A nanobody against the Neisseria ribonuclease P protein

The target was the protein component of Neisseria ribonuclease P, the enzyme that trims the 5′ leader from precursor tRNAs. The site lay across its β-strands, the neighbouring loops and a basic stretch of helix. All structures and binding outcomes described here were computed, not measured.

Target sequence: MQVLQSDINPYGHARLGLVVGKKAAKRANERNYMKRVIREWFRCHKNELPPRDFVVRVKQRFDRSSFTEARRELAQLMLSQKS

Starting nanobody: EVQLQASGGGLVQAGGSLRLSCAASGRTSRIATMAWFRQAPGKEREFVTAILWKFGITSYTDSVKGRFTISRDNAKNTVYLEMNSLKPEDTAVYYCATSLELIDGDDGRESYYSYWGQGTQVTVSS

Predicted complex (target, then binder):
Amino acid sequence: MQVLQSDINPYGHARLGLVVGKKAAKRANERNYMKRVIREWFRCHKNELPPRDFVVRVKQRFDRSSFTEARRELAQLMLSQKS
Amino acid sequence: EVQLQASGGGLVQAGGSLRLSCAASGRTSRIATMAWFRQAPGKEREFVTAILWKFGITSYTDSVKGRFTISRDNAKNTVYLEMNSLKPEDTAVYYCATSLELIDGDDGRESYYSYWGQGTQVTVSS
């Protein structure tokens, strides 16, 4: 996965955009699964994020068998290892 | 609160090129996504391309990949659509649209876009 972020936004809270293209998965249900996993992570961790816009780009398909690994990677990228 | 003005349409022969412009005015500082849609006669309006304004990330419908390029000019609050290798099936009214929300980069649903321009006619003759 790749995460991009903006400067501080004027909304006072983190916002999420997703890029999950057919290069990551050809089937819509596979793309929708990955979007759901990322959106649920974001919903649960939004208060830990700075008030920036975040875009998550999925480059490689993940599924149920790689769910735990995908969430670990997402956490590392979204939190940017900030203290 | 955002007003959009699309321009640059015209008549061109197949294989030709056109550049469309979409100028935004009003409360433009909160624009998050800008897109181009098109509507051919007798058909429903369809997604063509979008740009996530702050990020410069672009997406394209499959039929225009490699031929069309969306770009922006932040200073002028303007989005461009450079159309090359035009085909008769590209004939349509082209609409620009914008949203204050971050739209999924590959999601072309019209309902996500709150502000729309009047449209500009593109006609490609064979």
């Amino acid at each position: 996965m790749q995460v991009l972020q903006s400067d501080i936004n004027p909304y006072g809270h983190a916002r999420l955009g997703l890029v999950v293209g057919k290069k990551a998965a050809k089937r819509a249900n596979e793309r929708n699964y990955m979007k759901r996993v990322i959106r649920e992570w974001f919903r649960c961790h939004k208060n830990e994020l700075p008030p920036r816009d975040f875009v998550v780009r999925v480059k490689q398909r993940f599924d149920r068998s790689s769910f735990t690994e995908a969430r670990r990677e997402l956490a590392q990228l979204m939190l940017s290892q900030k203290s | 609160e955002v007003q959009l003005q699309a321009s640059g349409g015209g008549l061109v022969q197949a294989g030709g090129s056109l550049r469309l412009s979409c100028a935004a005015s009003g409360r433009t500082s909160r624009i998050a996504t800008m897109a181009w849609f098109r509507q051919a006669p007798g058909k429903e309006r369809e997604f063509v391309t979008a740009i996530l304004w702050k990020f410069g990330i672009t997406s394209y419908t499959d039929s225009v990949k490699g031929r069309f390029t969306i770009s922006r000019d932040n200073a002028k609050n303007t989005v461009y659509l450079e159309m090359n290798s035009l085909k008769p099936e590209d004939t349509a009214v082209y609409y620009c649209a914008t949203s204050l929300e971050l739209i999924d980069g590959d999601d072309g649903r019209e309902s996500y876009y709150s502000y729309w321009g009047q449209g500009t006619q593109v006609t490609v003759s064979s």

Residues are numbered sequentially along each chain, not by an antibody scheme. Each trial made one swap in the incumbent, the best design up to that point, and was judged against it.

The first trial was Asp104→Glu, in the binder's CDR3. The aspartate packed against target Leu18 and Lys35 and formed salt bridges with Lys35 and Arg39. The swap was likely a setback. The complex could no longer be placed reliably. Since the charge was preserved, the extra methylene may have put the carboxylate out of register with its partners.

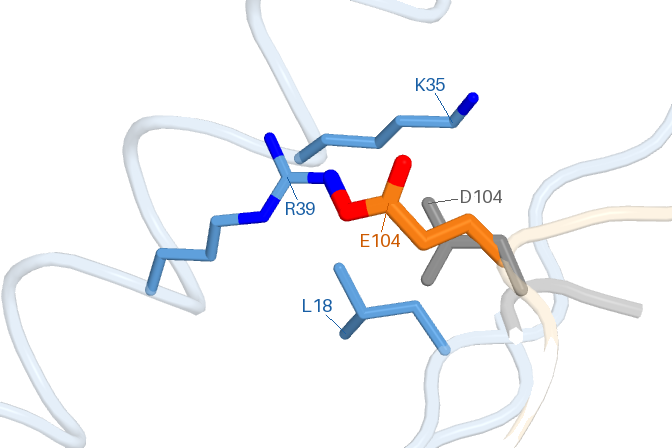
Asp104→Glu beside Leu18, Lys35 and Arg39, with the old side chain gray, the new one orange and target residues blue. These views use one predicted model apiece and draw its polar contacts as dashes; the discussion ignores those that don't recur across predictions.

Leu52→Gln, in CDR2, replaced a leucine resting on target Val55. It was expected to lower affinity sharply. No dependable binding mode emerged, plausibly because a polar amide is a poor partner for a valine and is costly to bury.

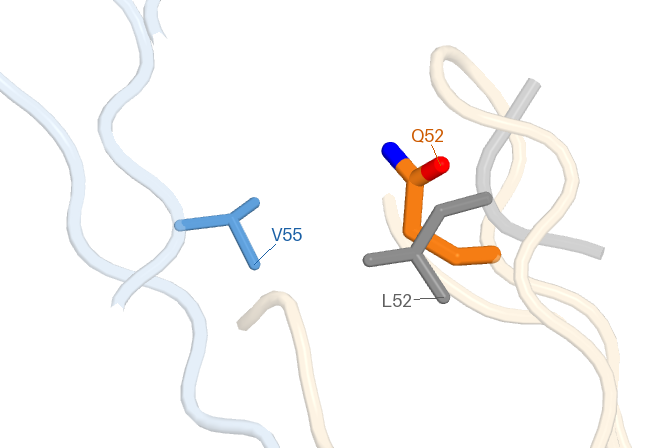
Leu52→Gln beside target Val55.

Asp104→Lys returned to the aspartate that paired with target Lys35 and Arg39. This change decreased predicted affinity and left the pose uncertain. A positive side chain would face two like charges there. Taken with the glutamate result, this suggested that the position needs both negative charge and short reach.

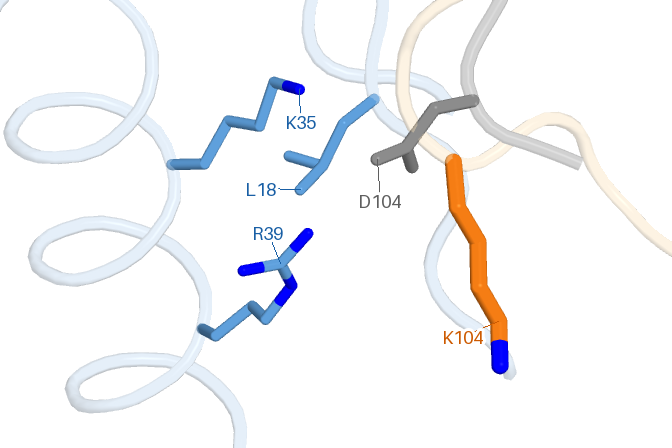
Asp104→Lys with target Leu18, Lys35 and Arg39.

Lys54→Thr altered a CDR2 residue that had no consistent contact with the target. It was predicted to harm binding, and the model offered no trustworthy pose. The contacts did not explain this, though a β-branched residue might have disturbed the loop's shape.

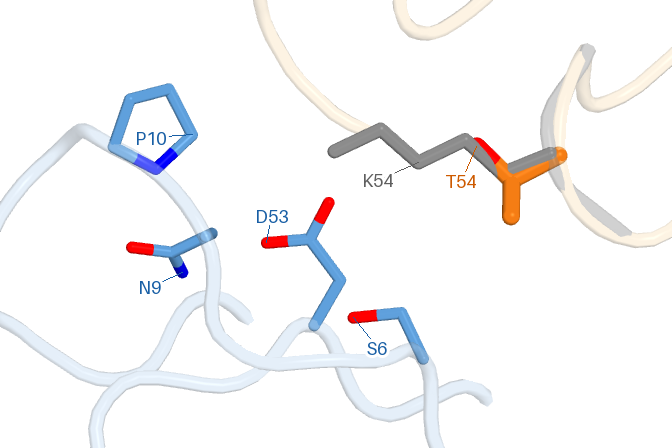
Lys54→Thr with target Ser6, Asn9, Pro10 and Asp53.

Leu102→Phe changed the CDR3 leucine that lay against target Arg15, Leu16, Gly17 and Asp53. The interface was likely worse than the incumbent's. The ring kept those contacts except Leu16, but binder Asp104 lost its salt bridge to Arg39, and binder Gly105 its backbone hydrogen bond to Leu18. The bulkier group probably pushed the following stretch of loop out of place.

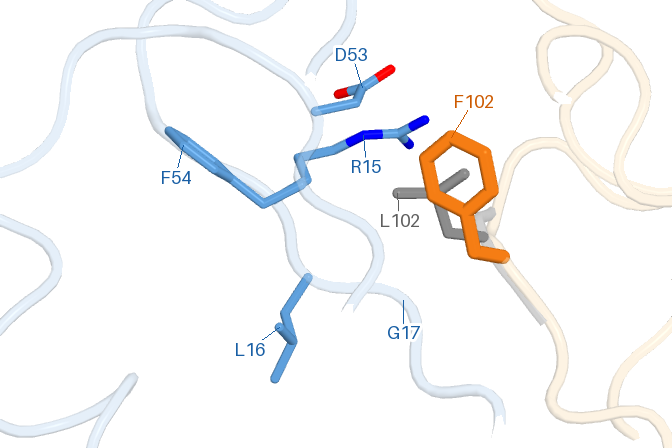
Leu102→Phe against target Arg15, Leu16, Gly17, Asp53 and Phe54.

Ala32→Phe enlarged a CDR1 residue that only grazed target Arg15. Modelled affinity fell. The phenylalanine packed on Arg15, but the binder shifted, bringing its Lys54 near that arginine's like charge. Binder Asp62, in the framework, lost its salt bridge to target Lys22, and binder Leu102 came away from Arg15 and Asp53. The new contact apparently cost more than it earned.

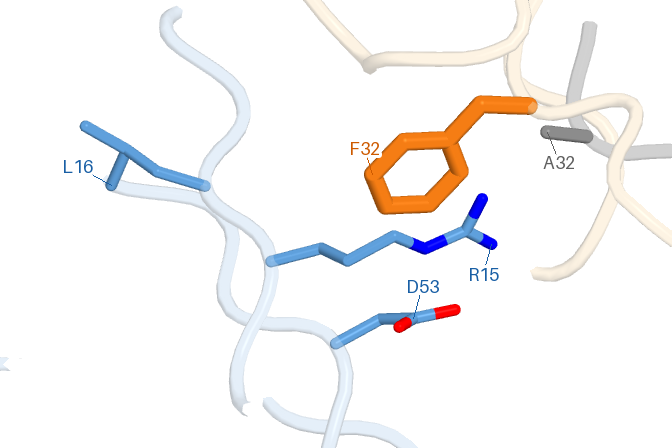
Ala32→Phe with target Arg15, Leu16 and Asp53.

Leu102→Gln again replaced the leucine lying along target Arg15 to Gly17. It was likely a major setback, and no convincing complex formed. Glutamine is of broadly similar size, so the loss pointed to a need for nonpolar packing, which phenylalanine had partly supplied.

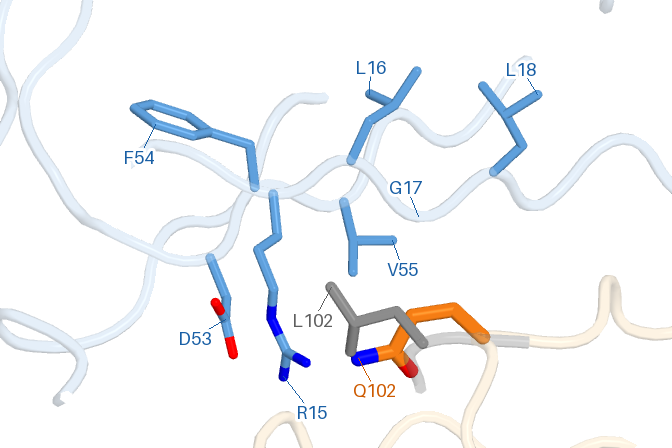
Leu102→Gln with target Arg15 to Leu18 and Asp53 to Val55.

Phe55→Leu removed a CDR2 ring that spread over target Leu4, Gln5, Ser6, Asp53 and Val55. The swap was expected to weaken binding greatly. The docking became unreliable, presumably because leucine, though hydrophobic, could not cover the same area.

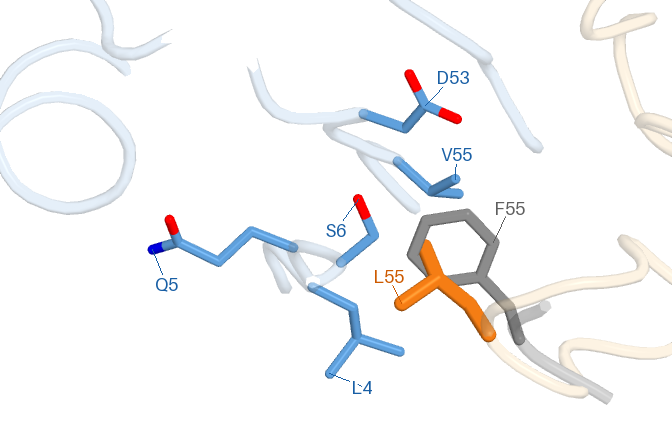
Phe55→Leu over target Leu4, Gln5, Ser6, Asp53 and Val55.

Phe55→Ile put a β-branched residue in place of the same ring. Predicted affinity dropped steeply, again without a settled pose. With two aliphatic replacements behaving alike, this patch seemed to need the breadth or flatness of an aromatic group.

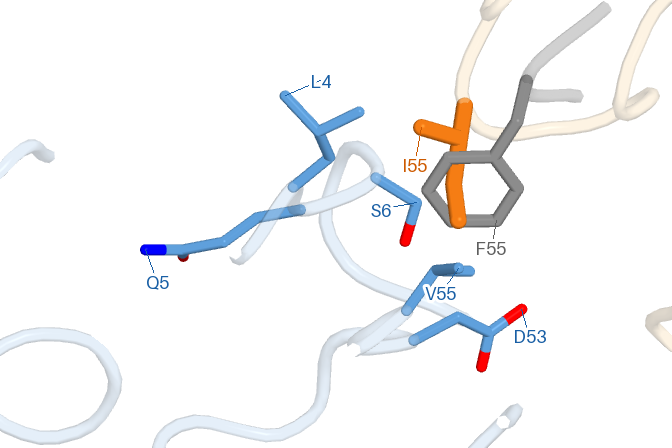
Phe55→Ile over target Leu4, Gln5, Ser6, Asp53 and Val55.

Leu102→Val shortened the side chain that met target Arg15, Leu16, Gly17 and Asp53. The computed effect on binding was very harmful, and the binder's placement was left in doubt. Valine probably could not reach far enough. Glycine leaves a hollow on a strand's face, and leucine appeared to suit the one at Gly17 in both size and chemistry.

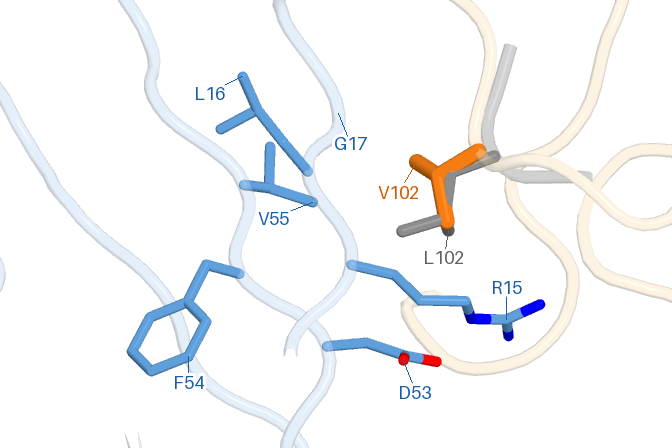
Leu102→Val with target Arg15 to Gly17 and Asp53 to Val55.

Glu101→Leu replaced a CDR3 glutamate that just brushed target Arg15. The interface was likely about as good as the incumbent's. Leucine made similarly marginal contact, suggesting that the glutamate's charge had been contributing little.

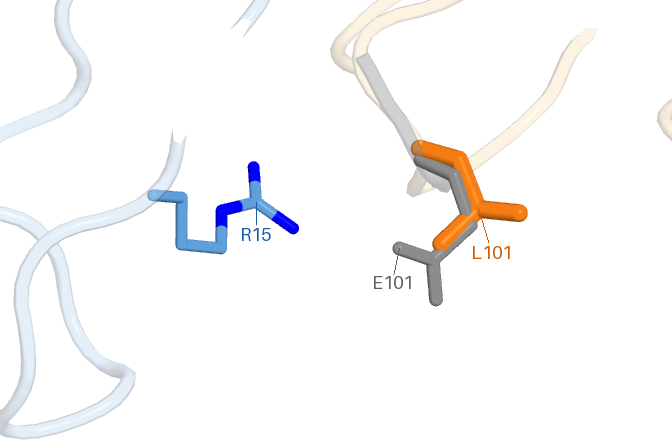
Glu101→Leu beside target Arg15.

Glu101→Asp shortened that same loosely engaged glutamate while keeping its charge. Predicted affinity rose, and this design became the incumbent. The aspartate formed a salt bridge with target Arg15. Its shorter arm seemed to hold the carboxylate where the arginine could use it, a pairing neither glutamate nor leucine had made.

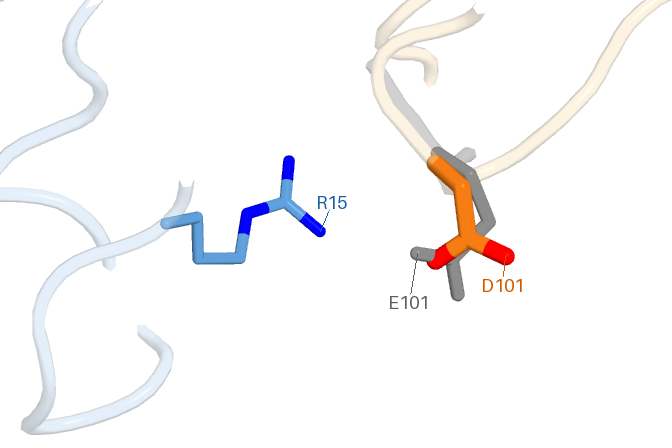
Glu101→Asp beside target Arg15.

With Asp101 in place, Leu100→Asn changed the adjacent CDR3 residue, whose backbone hydrogen-bonded to target Arg15. The swap was likely an improvement and was carried forward. Asparagine kept that bond and added no new contact, so the reason was unclear. A small polar residue may simply have suited the loop better.

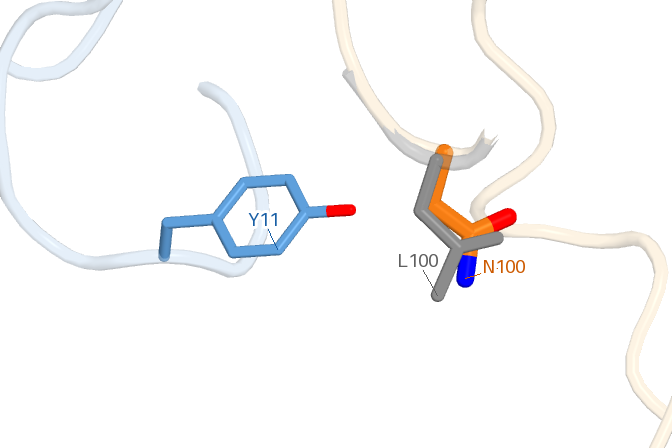
Leu100→Asn near target Tyr11.

Gly105→Leu gave a side chain to the CDR3 glycine that made a main-chain hydrogen bond with target Leu18. It was expected to raise affinity and joined Asn100 and Asp101 in the incumbent. The hydrogen bond disappeared and the leucine scarcely reached Leu18, but binder Asp106 now packed against target Arg31 and Lys35. The benefit was probably indirect, with the less flexible loop settling against the helix.

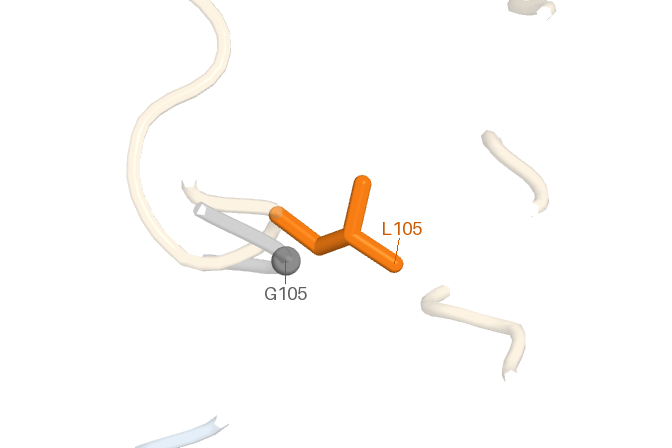
Gly105→Leu, with no target residue close enough to be drawn.

Ile57→Leu altered a CDR2 residue that had begun on target Leu4 and Val55 but by now rested on target Val19 and Arg57. The change decreased modelled affinity, so isoleucine stayed. Leucine packed on Leu4 instead, and binder Asp106 lost its packing against Arg31 and Lys35. Moving the branch point may have tilted the binder enough to be felt in CDR3.

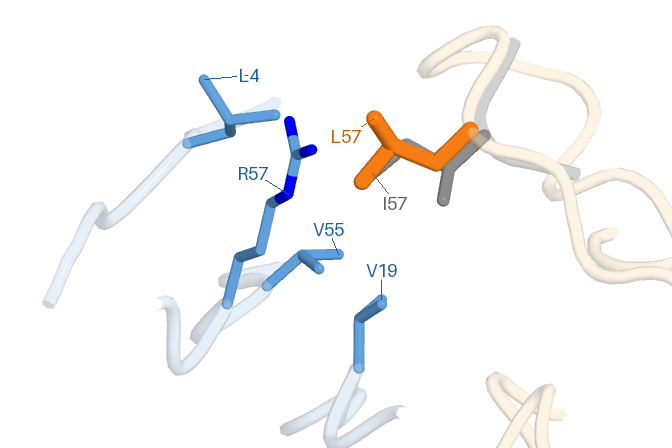
Ile57→Leu with target Leu4, Val19, Val55 and Arg57.

Leu52→Trp placed a large aromatic where the leucine touched target Val55. It was predicted to be harmful and was not kept. The indole reached target Gly17, Leu18, Val19 and Val55, and binder Lys54 gained a salt bridge to target Asp53. However, binder Arg30 left Pro10, binder Ile57 left Val19 and binder Leu102 left Arg15. Tryptophan seemed to wedge its neighbours away, so with the glutamine result this argued for a medium-sized hydrophobe.

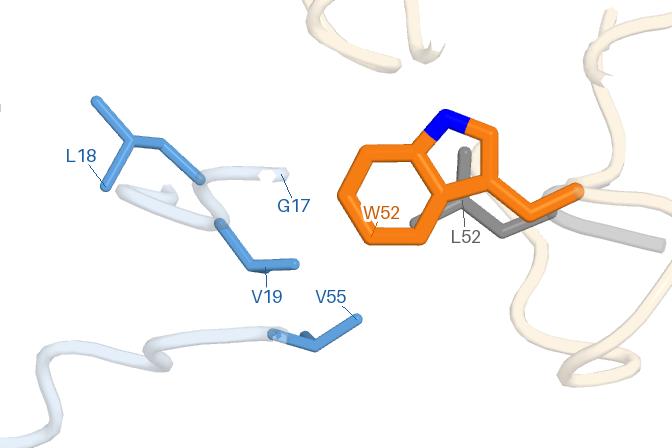
Leu52→Trp with target Gly17, Leu18, Val19 and Val55.

The best design overall carried Leu100→Asn, Glu101→Asp and Gly105→Leu, all in CDR3. Its predicted binding was far better than the starting nanobody's, and its interface was modelled with confidence.

Final nanobody: EVQLQASGGGLVQAGGSLRLSCAASGRTSRIATMAWFRQAPGKEREFVTAILWKFGITSYTDSVKGRFTISRDNAKNTVYLEMNSLKPEDTAVYYCATSNDLIDLDDGRESYYSYWGQGTQVTVSS

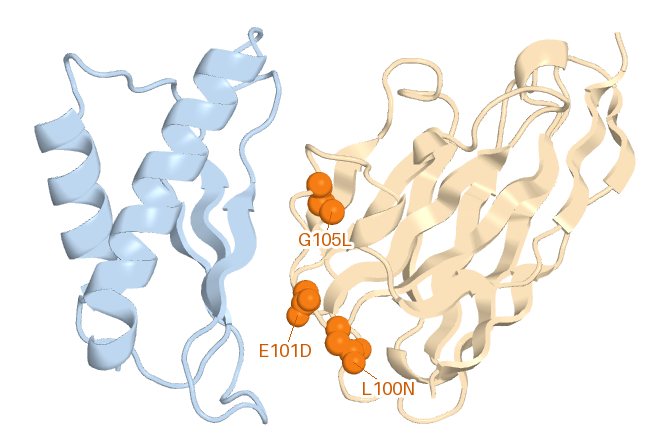
The final complex, with the target pale blue, the binder pale orange and the side chains that differ from the start as orange spheres.

The predictions favored closely fitted hydrophobic residues on the target's strands. These were the binder's aromatic Phe55 over target Leu4 to Ser6, Asp53 and Val55, its Leu52 on target Val55, its Leu102 over Gly17, and its β-branched Ile57 on target Val19 and Arg57.

Around that core they favored short acidic side chains facing the target's basic residues. Binder Asp101 paired with Arg15, Asp104 with Lys35 and Arg39, Asp106 with Arg31 and Lys35, and Asp62 with Lys22, although only positions 101 and 104 of these were varied. Binder Arg30, also untested, packed on target Pro10 and Tyr11. Binder Asn100, Leu105 and Lys54 were preferred despite little direct side-chain contact, perhaps for their effect on loop shape.

The binder changes they disfavored were polar residues at 52 or 102, smaller hydrophobes at 55 or 102, and extra length or reversed charge at 104. Large rings at 32, 52 or 102 also fared poorly, each disturbing contacts elsewhere in the modelled interface.